# Mutating a minibinder against a two component transcriptional regulator

The target is a two component transcriptional regulator from Candidatus Kaiserbacteria.

Target sequence: MNEEKKHILIVEDEPEIRAIYAHKLTDSGFSVLTAPSGKEGLAAALQHQPDLVLLDILMADLSGIEVLKQLRAHDEWGAHVPVILLTNVNPIEAMGEVIGKDVVDAMPTYYLVKASNDPSEVVAKISEVLAEPIT

Starting binder sequence: SEEEEEENRKLRELLEKIEEVIEELEERAKKGKKKSKKKIRQAAEFLENFMKQIEKFYPNLSPEVREEIEKLIERLERILEEQ

The predicted pose of the binder on its target:
Amino acid sequence: MNEEKKHILIVEDEPEIRAIYAHKLTDSGFSVLTAPSGKEGLAAALQHQPDLVLLDILMADLSGIEVLKQLRAHDEWGAHVPVILLTNVNPIEAMGEVIGKDVVDAMPTYYLVKASNDPSEVVAKISEVLAEPIT
Amino acid sequence: SEEEEEENRKLRELLEKIEEVIEELEERAKKGKKKSKKKIRQAAEFLENFMKQIEKFYPNLSPEVREEIEKLIERLERILEEQ
Repeated sequence: MNEEKKHILIVEDEPEIRAIYAHKLTDSGFSVLTAPSGKEGLAAALQHQPDLVLLDILMADLSGIEVLKQLRAHDEWGAHVPVILLTNVNPIEAMGEVIGKDVVDAMPTYYLVKASNDPSEVVAKISEVLAEPIT
Repeated sequence: SEEEEEENRKLRELLEKIEEVIEELEERAKKGKKKSKKKIRQAAEFLENFMKQIEKFYPNLSPEVREEIEKLIERLERILEEQ
């Protein structure tokens, strides 16, 4: 792994969207790993322990909400790693999925709607999140 | 419009659920357990950011719903100041 670059995992099943964010984040100086499905994303997150996970909700095999829950429950790293939900699911429906039993223990770091945030805004939020110390 | 009214109704239902979570965060913060502080902060920060995204995504919210959102944000900010 590149010791000086922050590592971002992108979990997104739409290849065009995945490529857009991978290119944008690479151009911004991040080391990027991608996963095309929920199960592959979870496995990659646990194996590589990236500095941040950019996570879509709607995936056919394992939803991003389930990926988040399993990640938060897995170990101390998973419990605290920054996770940004980035999805086209409208905010009301998306939050209904996040707000459930034991929600306090499985919160993402941030939520962004793809339609409301261009890729540069998303990258800026990632940089912001990674610049802040976890206390 | 009817579409805006339905969105406002659904959002009110969501805000009720969010308020329940905020009440739980307030209760945990009162208990003052050190192990809970990090989780409380993480949850409060997320909810505050989400509520601000709601205002951005739905610029035509009714004044009643907007006022409720602002009140919930104030409660979250108070939790964050105390943690």

All structures, and all verdicts on whether a mutation strengthens, weakens or maintains binding, are computed rather than measured.

## 1. Mutant E45K

E45, on the binder's second helix, makes no lasting contact with the target. What happens when E45K reverses its charge?

Prediction: The modelled interaction is about as strong as that of the starting design, which remains the best design so far. K45 forms a salt bridge with target E132, and binder Q42 meets target I134, but these additions bring no clear benefit here.

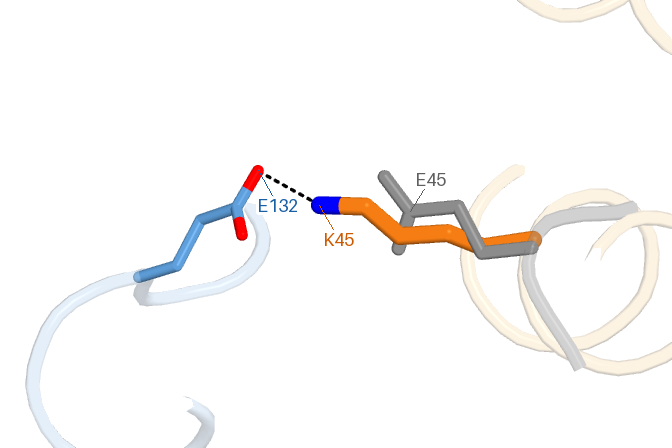
E45K beside target E132, with the old side chain in gray, the new one in orange and the target in blue. Throughout, dashed lines are the polar contacts of just the one model drawn; the text goes by what most predictions agree on, which may be fewer bonds.

## 2. Mutant Q42E

Binder Q42, on helix 2, only grazes target R72, A79, H80 and M107. What does Q42E, an acid in place of an amide, do?

Prediction: The modelled interaction gets stronger, and Q42E is carried forward. E42 rests against target H80 and hydrogen-bonds to it, while binder Q53 gains a hydrogen bond to the backbone of target Y111. The two side chains are similar in size, so the carboxylate is probably a better partner for the histidine.

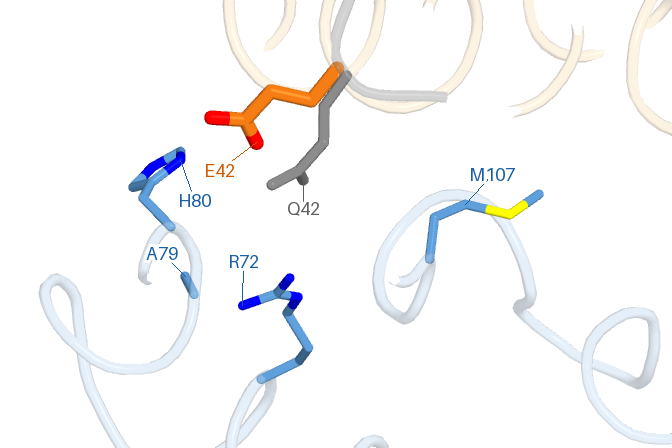
Q42E with target R72, A79, H80 and M107.

## 3. Mutant L14K

L14, on the binder's first helix, lies against target M95. How does the design respond when L14K puts a charge there?

Prediction: The predicted effect is negative, so leucine stays. K14 still reaches M95, but the surroundings shift: among other changes, binder F46 trades target M95 for V98, and binder E42 no longer rests against target H80. A charged group probably fits poorly on this hydrophobic surface and unsettles its neighbours.

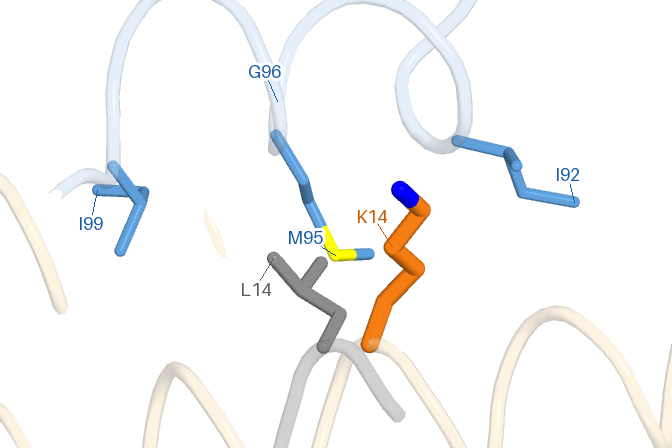
L14K with target I92, M95, G96 and I99.

## 4. Mutant L11F

Binder L11, on helix 1, touches target I92. Does the larger, aromatic side chain of L11F make a difference?

Prediction: The modelled interaction is essentially unchanged, and the mutation is not kept. F11 touches the same I92 and finds no new partner, which suggests that leucine already supplies the hydrophobic surface this spot can use.

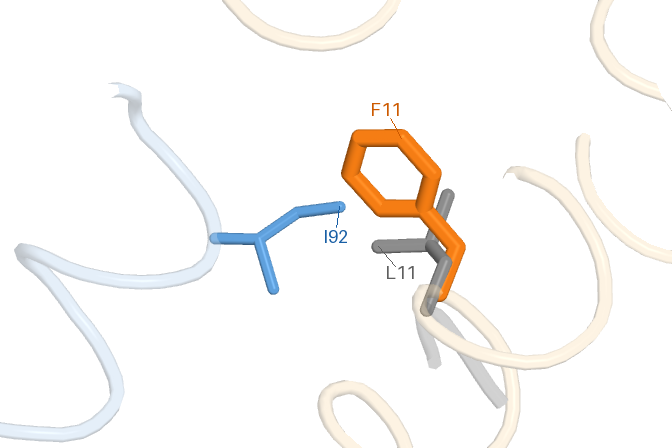
L11F next to target I92.

## 5. Mutant Q53M

In the best design so far, Q53 on helix 2 contacts target Y110 and hydrogen-bonds to the backbone of target Y111. What follows when Q53M makes this side chain nonpolar?

Prediction: The predicted effect is positive, and Q53M joins Q42E. M53 settles against target P91 and Y111. On helix 1, binder K10 gains a salt bridge with target E93, and binder L14 reaches target I92. Fitting a flexible, nonpolar chain against the proline and tyrosine seems to be worth more than the lost hydrogen bond.

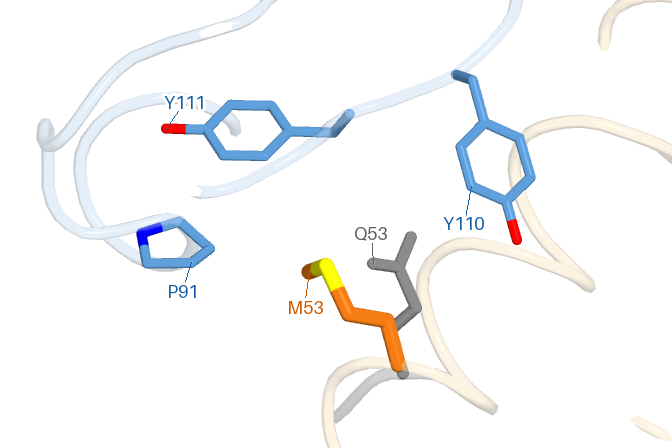
Q53M with target P91, Y110 and Y111.

## 6. Mutant E45K with Q42E and Q53M

Binder E45 still has no stable partner on the target. What does E45K do in a design that now carries Q42E and Q53M?

Prediction: This time the modelled interaction gets stronger, and the mutant becomes the best design so far. K45 lies against target I134, as do binder K38 and E42, although binder F57 leaves target V113. The hydrocarbon part of lysine may help enclose the isoleucine. The same mutation is neutral in the starting design, so its value appears to depend on the residues around it.

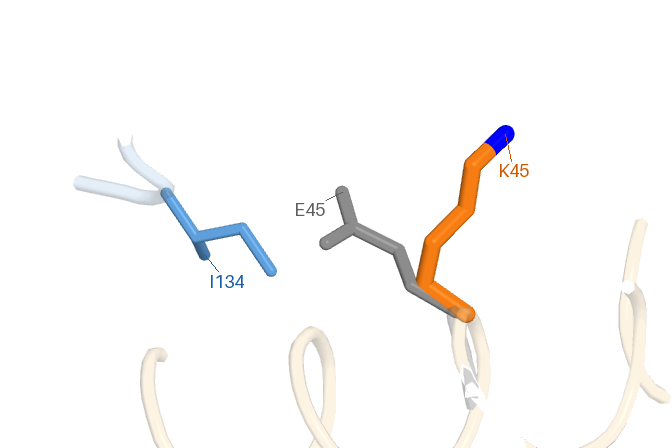
E45K next to target I134.

## 7. Mutant K52I

Binder K52, on helix 2, has no persistent contact with the target. What comes of making it hydrophobic with K52I?

Prediction: The predicted effect is neutral, and lysine is retained. I52 finds no steady partner either, though binder F50 picks up target Y111. A hydrophobic side chain presumably offers little where it does not reach the target.

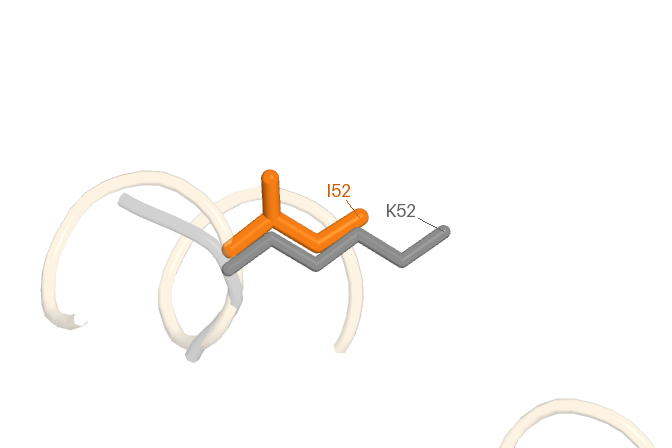
K52I, with no target residue near enough to be shown.

## 8. Mutant K17L

Binder K17, on helix 1, leans on target I99. How does K17L, which offers that isoleucine a nonpolar neighbour, compare?

Prediction: The modelled interaction holds at about the same strength, so K17 stays. L17 only brushes I99. Leucine's better chemical match may be offset by its shorter reach.

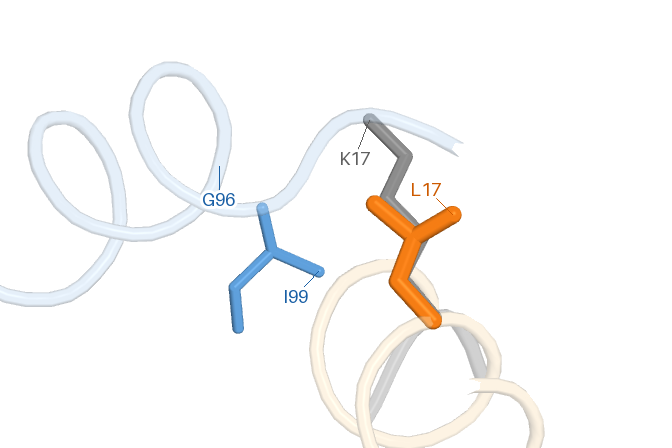
K17L with target G96 and I99.

## 9. Mutant F46P

Binder F46, on helix 2, sits among target M95, M107, P108, Y110 and Y111. What is the effect of F46P?

Prediction: The modelled interaction gets much weaker, and the mutation is dropped. P46 touches only target P108 and T109. Binder R28 loses both its contact with target V104 and its salt bridge with target D105, and binder K38 loses target I134. Proline probably leaves the hydrophobic pocket largely empty and, lacking a backbone NH, may also distort the helix.

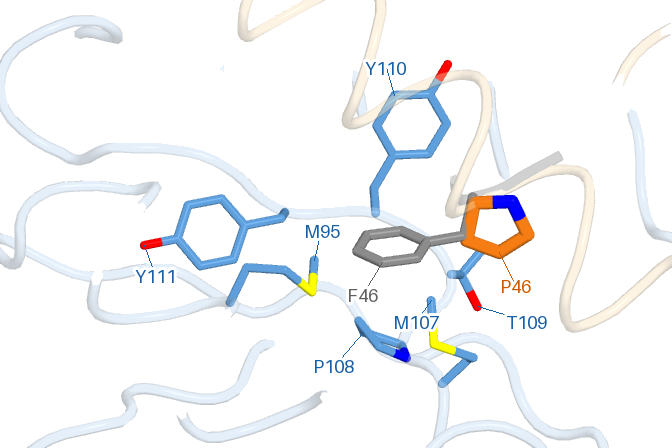
F46P with target M95, M107, P108, T109, Y110 and Y111.

## 10. Mutant F46Y

F46Y adds a hydroxyl to the binder ring that occupies this pocket of target methionines, proline and tyrosines. How does the mutant fare?

Prediction: The predicted effect is negative, and phenylalanine stays. Y46 keeps all the old partners and adds target T109, so the contacts alone do not explain the result. One possibility is that the hydroxyl is costly to bury without a hydrogen-bond partner.

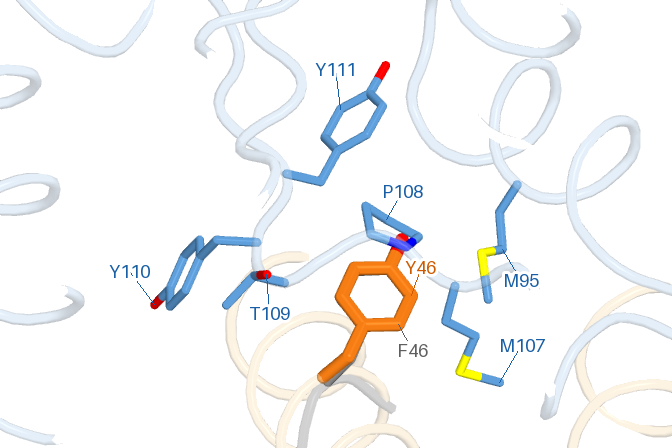
F46Y among target M95, M107, P108, T109, Y110 and Y111.

## 11. Mutant F46M

The ring of binder F46 meets target Y110 and Y111 as well as M95, M107 and P108. What happens when F46M substitutes a flexible hydrophobic chain?

Prediction: The modelled interaction becomes far weaker than in the best design so far, which keeps F46. M46 holds on to target M95, M107 and P108 but loses the tyrosines. Hydrophobicity alone is apparently not enough, and a broad aromatic ring may be needed to engage that side of the pocket.

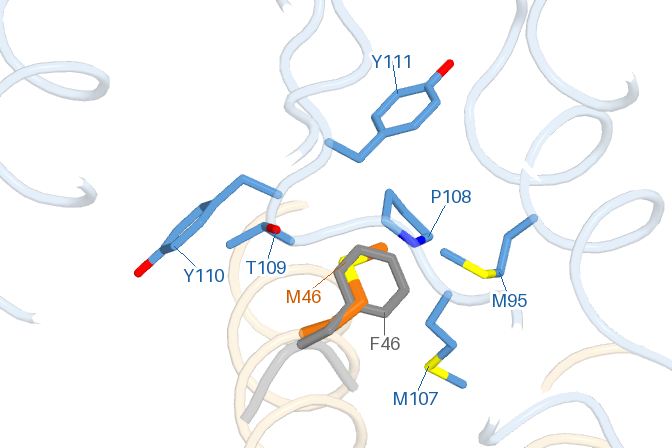
F46M beside target M95, M107, P108, T109, Y110 and Y111.

## 12. Mutant M53V

Binder M53 rests on target P91 and Y111. What does M53V, still nonpolar but shorter and branched, do to the interaction?

Prediction: With valine the modelled interaction gets weaker, so methionine is retained. V53 loses P91 and only skims Y111. Binder F57 reaches target P91 and binder Y58 hydrogen-bonds to target N90, without making up the difference. Position 53 seems to need length as well as nonpolar character.

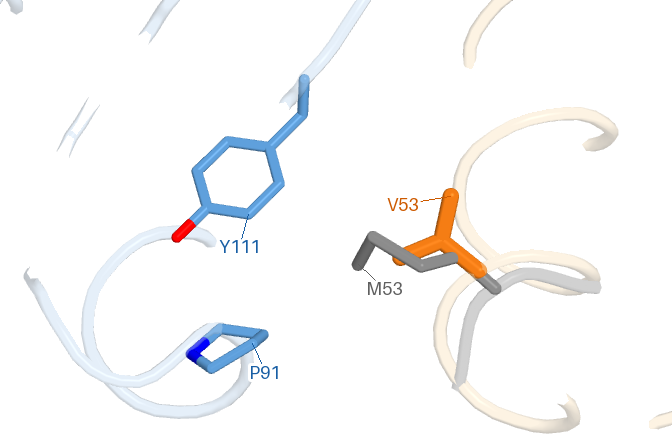
M53V with target P91 and Y111.

## 13. Mutant F46I

Binder F46 spans the target pocket formed by M95, M107, P108, Y110 and Y111. How does the compact, branched side chain of F46I perform there?

Prediction: The predicted effect is strongly negative, and the mutation is discarded. I46 keeps only target M107. Contacts along helix 1 also shift, with binder E24 and L25 both losing target V104. Isoleucine is probably too short and differently shaped to replace the ring, which may alter how the whole binder sits.

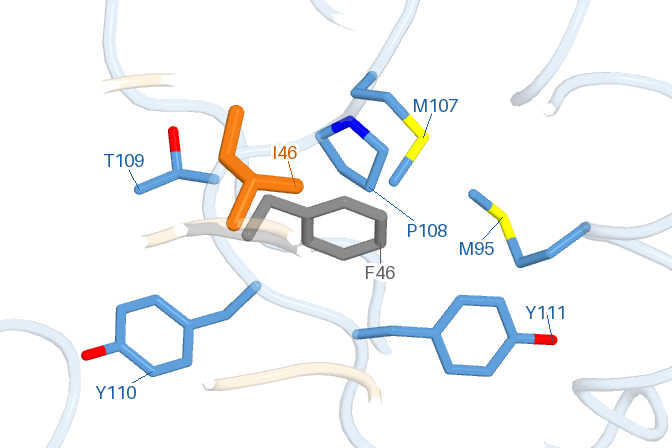
F46I with target M95, M107, P108, T109, Y110 and Y111.

## 14. Mutant K10R

Binder K10, on helix 1, forms a salt bridge with target E93. K10R keeps the positive charge on a larger group. What results?

Prediction: There is no clear change in the modelled interaction, and K10 stays. R10 gives up the salt bridge and just grazes target I92. Elsewhere, contacts are both gained and lost. Either the bridge contributes little, or gains such as a hydrogen bond from binder Y58 to target N90 compensate.

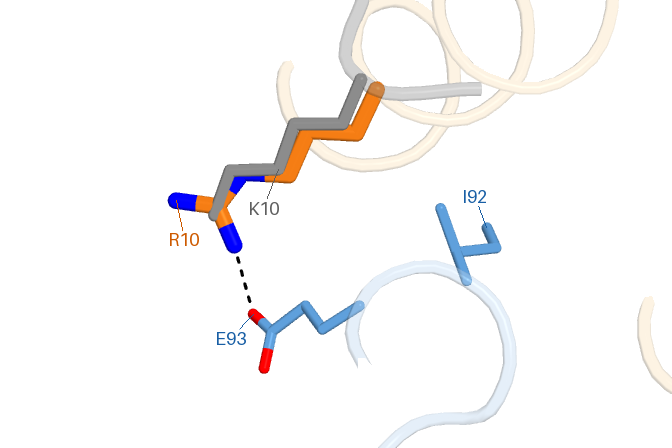
K10R near target I92 and E93.

## 15. Mutant K38V

Binder K38, on helix 2, touches target H80 and the last residues of the target chain, I134 and T135. What does K38V bring?

Prediction: The modelled interaction weakens, so the mutation is not adopted. V38 keeps H80 but misses I134 and T135, and binder E42 no longer lies against target H80. A few contacts appear elsewhere, but lysine's length is probably what lets this position bridge the histidine and the target's tail.

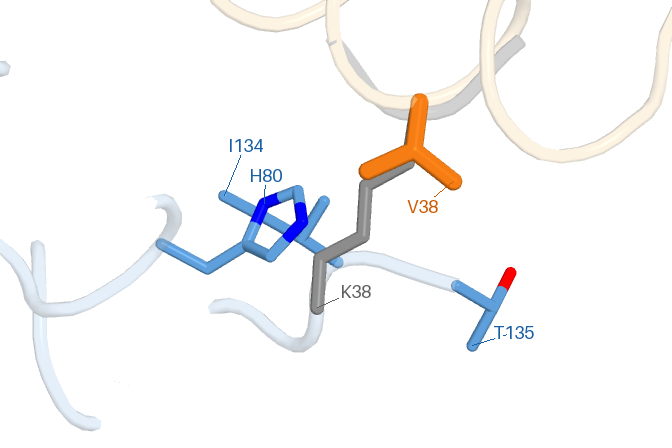
K38V with target H80, I134 and T135.

## 16. Mutant F50V

Binder F50, one helical turn from F46, presses against target P91 and M95. How does F50V affect the design?

Prediction: The predicted effect is large and negative, and F50 is retained. V50 still touches M95 but loses P91. New contacts elsewhere, including a salt bridge from binder K45 to target E132, do not rescue it. The small side chain likely leaves a gap in the hydrophobic centre of the interface.

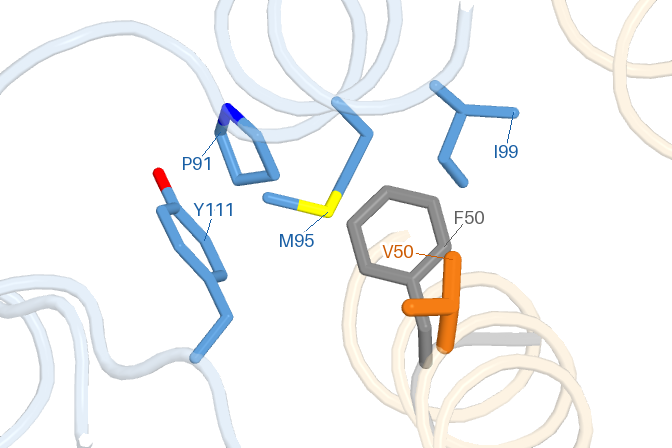
F50V with target P91, M95, I99 and Y111.

## 17. Mutant Y58F

Binder Y58, in the loop after helix 2, lies against target P91 and I92. What happens when Y58F removes its hydroxyl?

Prediction: The modelled interaction stays about level, and tyrosine remains. F58 has the same partners, which suggests that the ring does most of the work. Elsewhere, binder I18 replaces K17 against target I99, and binder M53 loses target Y111.

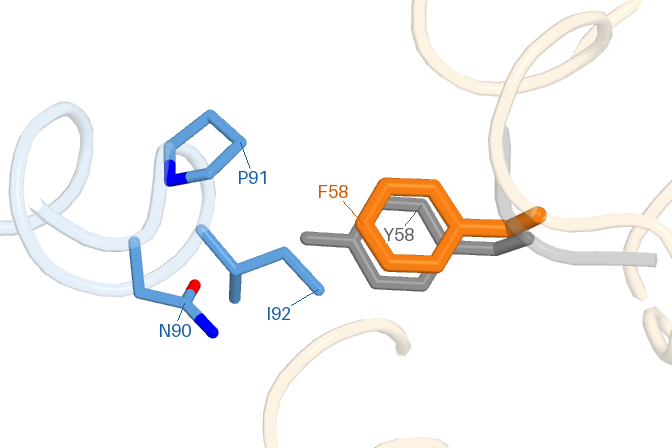
Y58F with target N90, P91 and I92.

## The final design and what the target wants

The best design overall is mutant 6, which carries Q42E, E45K and Q53M. Its modelled interaction is much stronger than that of the starting design, and its interface is predicted with confidence.

Final binder sequence: SEEEEEENRKLRELLEKIEEVIEELEERAKKGKKKSKKKIREAAKFLENFMKMIEKFYPNLSPEVREEIEKLIERLERILEEQ

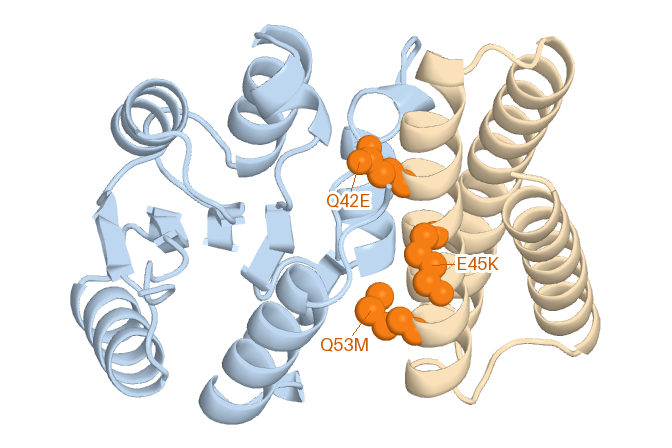
The final complex, with the target in pale blue, the binder in pale orange and the side chains changed by Q42E, E45K and Q53M as orange spheres.

The predictions favor a hydrophobic centre on the binder's second helix. Phenylalanine is the best residue tried at position 46, facing target M95, M107, P108, Y110 and Y111. Position 50 calls for a large side chain such as phenylalanine to cover target P91 and M95, and position 53 for a long nonpolar one such as methionine to reach target P91 and Y111.

Around target H80 and I134, they favor a long lysine at binder position 38, a hydrogen-bonding glutamate at 42 and, with E42 and M53 present, a lysine at 45. Helix 1 adds nonpolar contacts, including L14 against target I92 and M95. Binder positions 10, 11, 17, 52 and 58 accept the mutations tried with little predicted effect.

The changes to avoid, by these predictions, are a positive charge at binder position 14, short branched side chains at 38, 50 or 53, and any loss of the ring at 46, where even an added hydroxyl weakens the modelled interaction.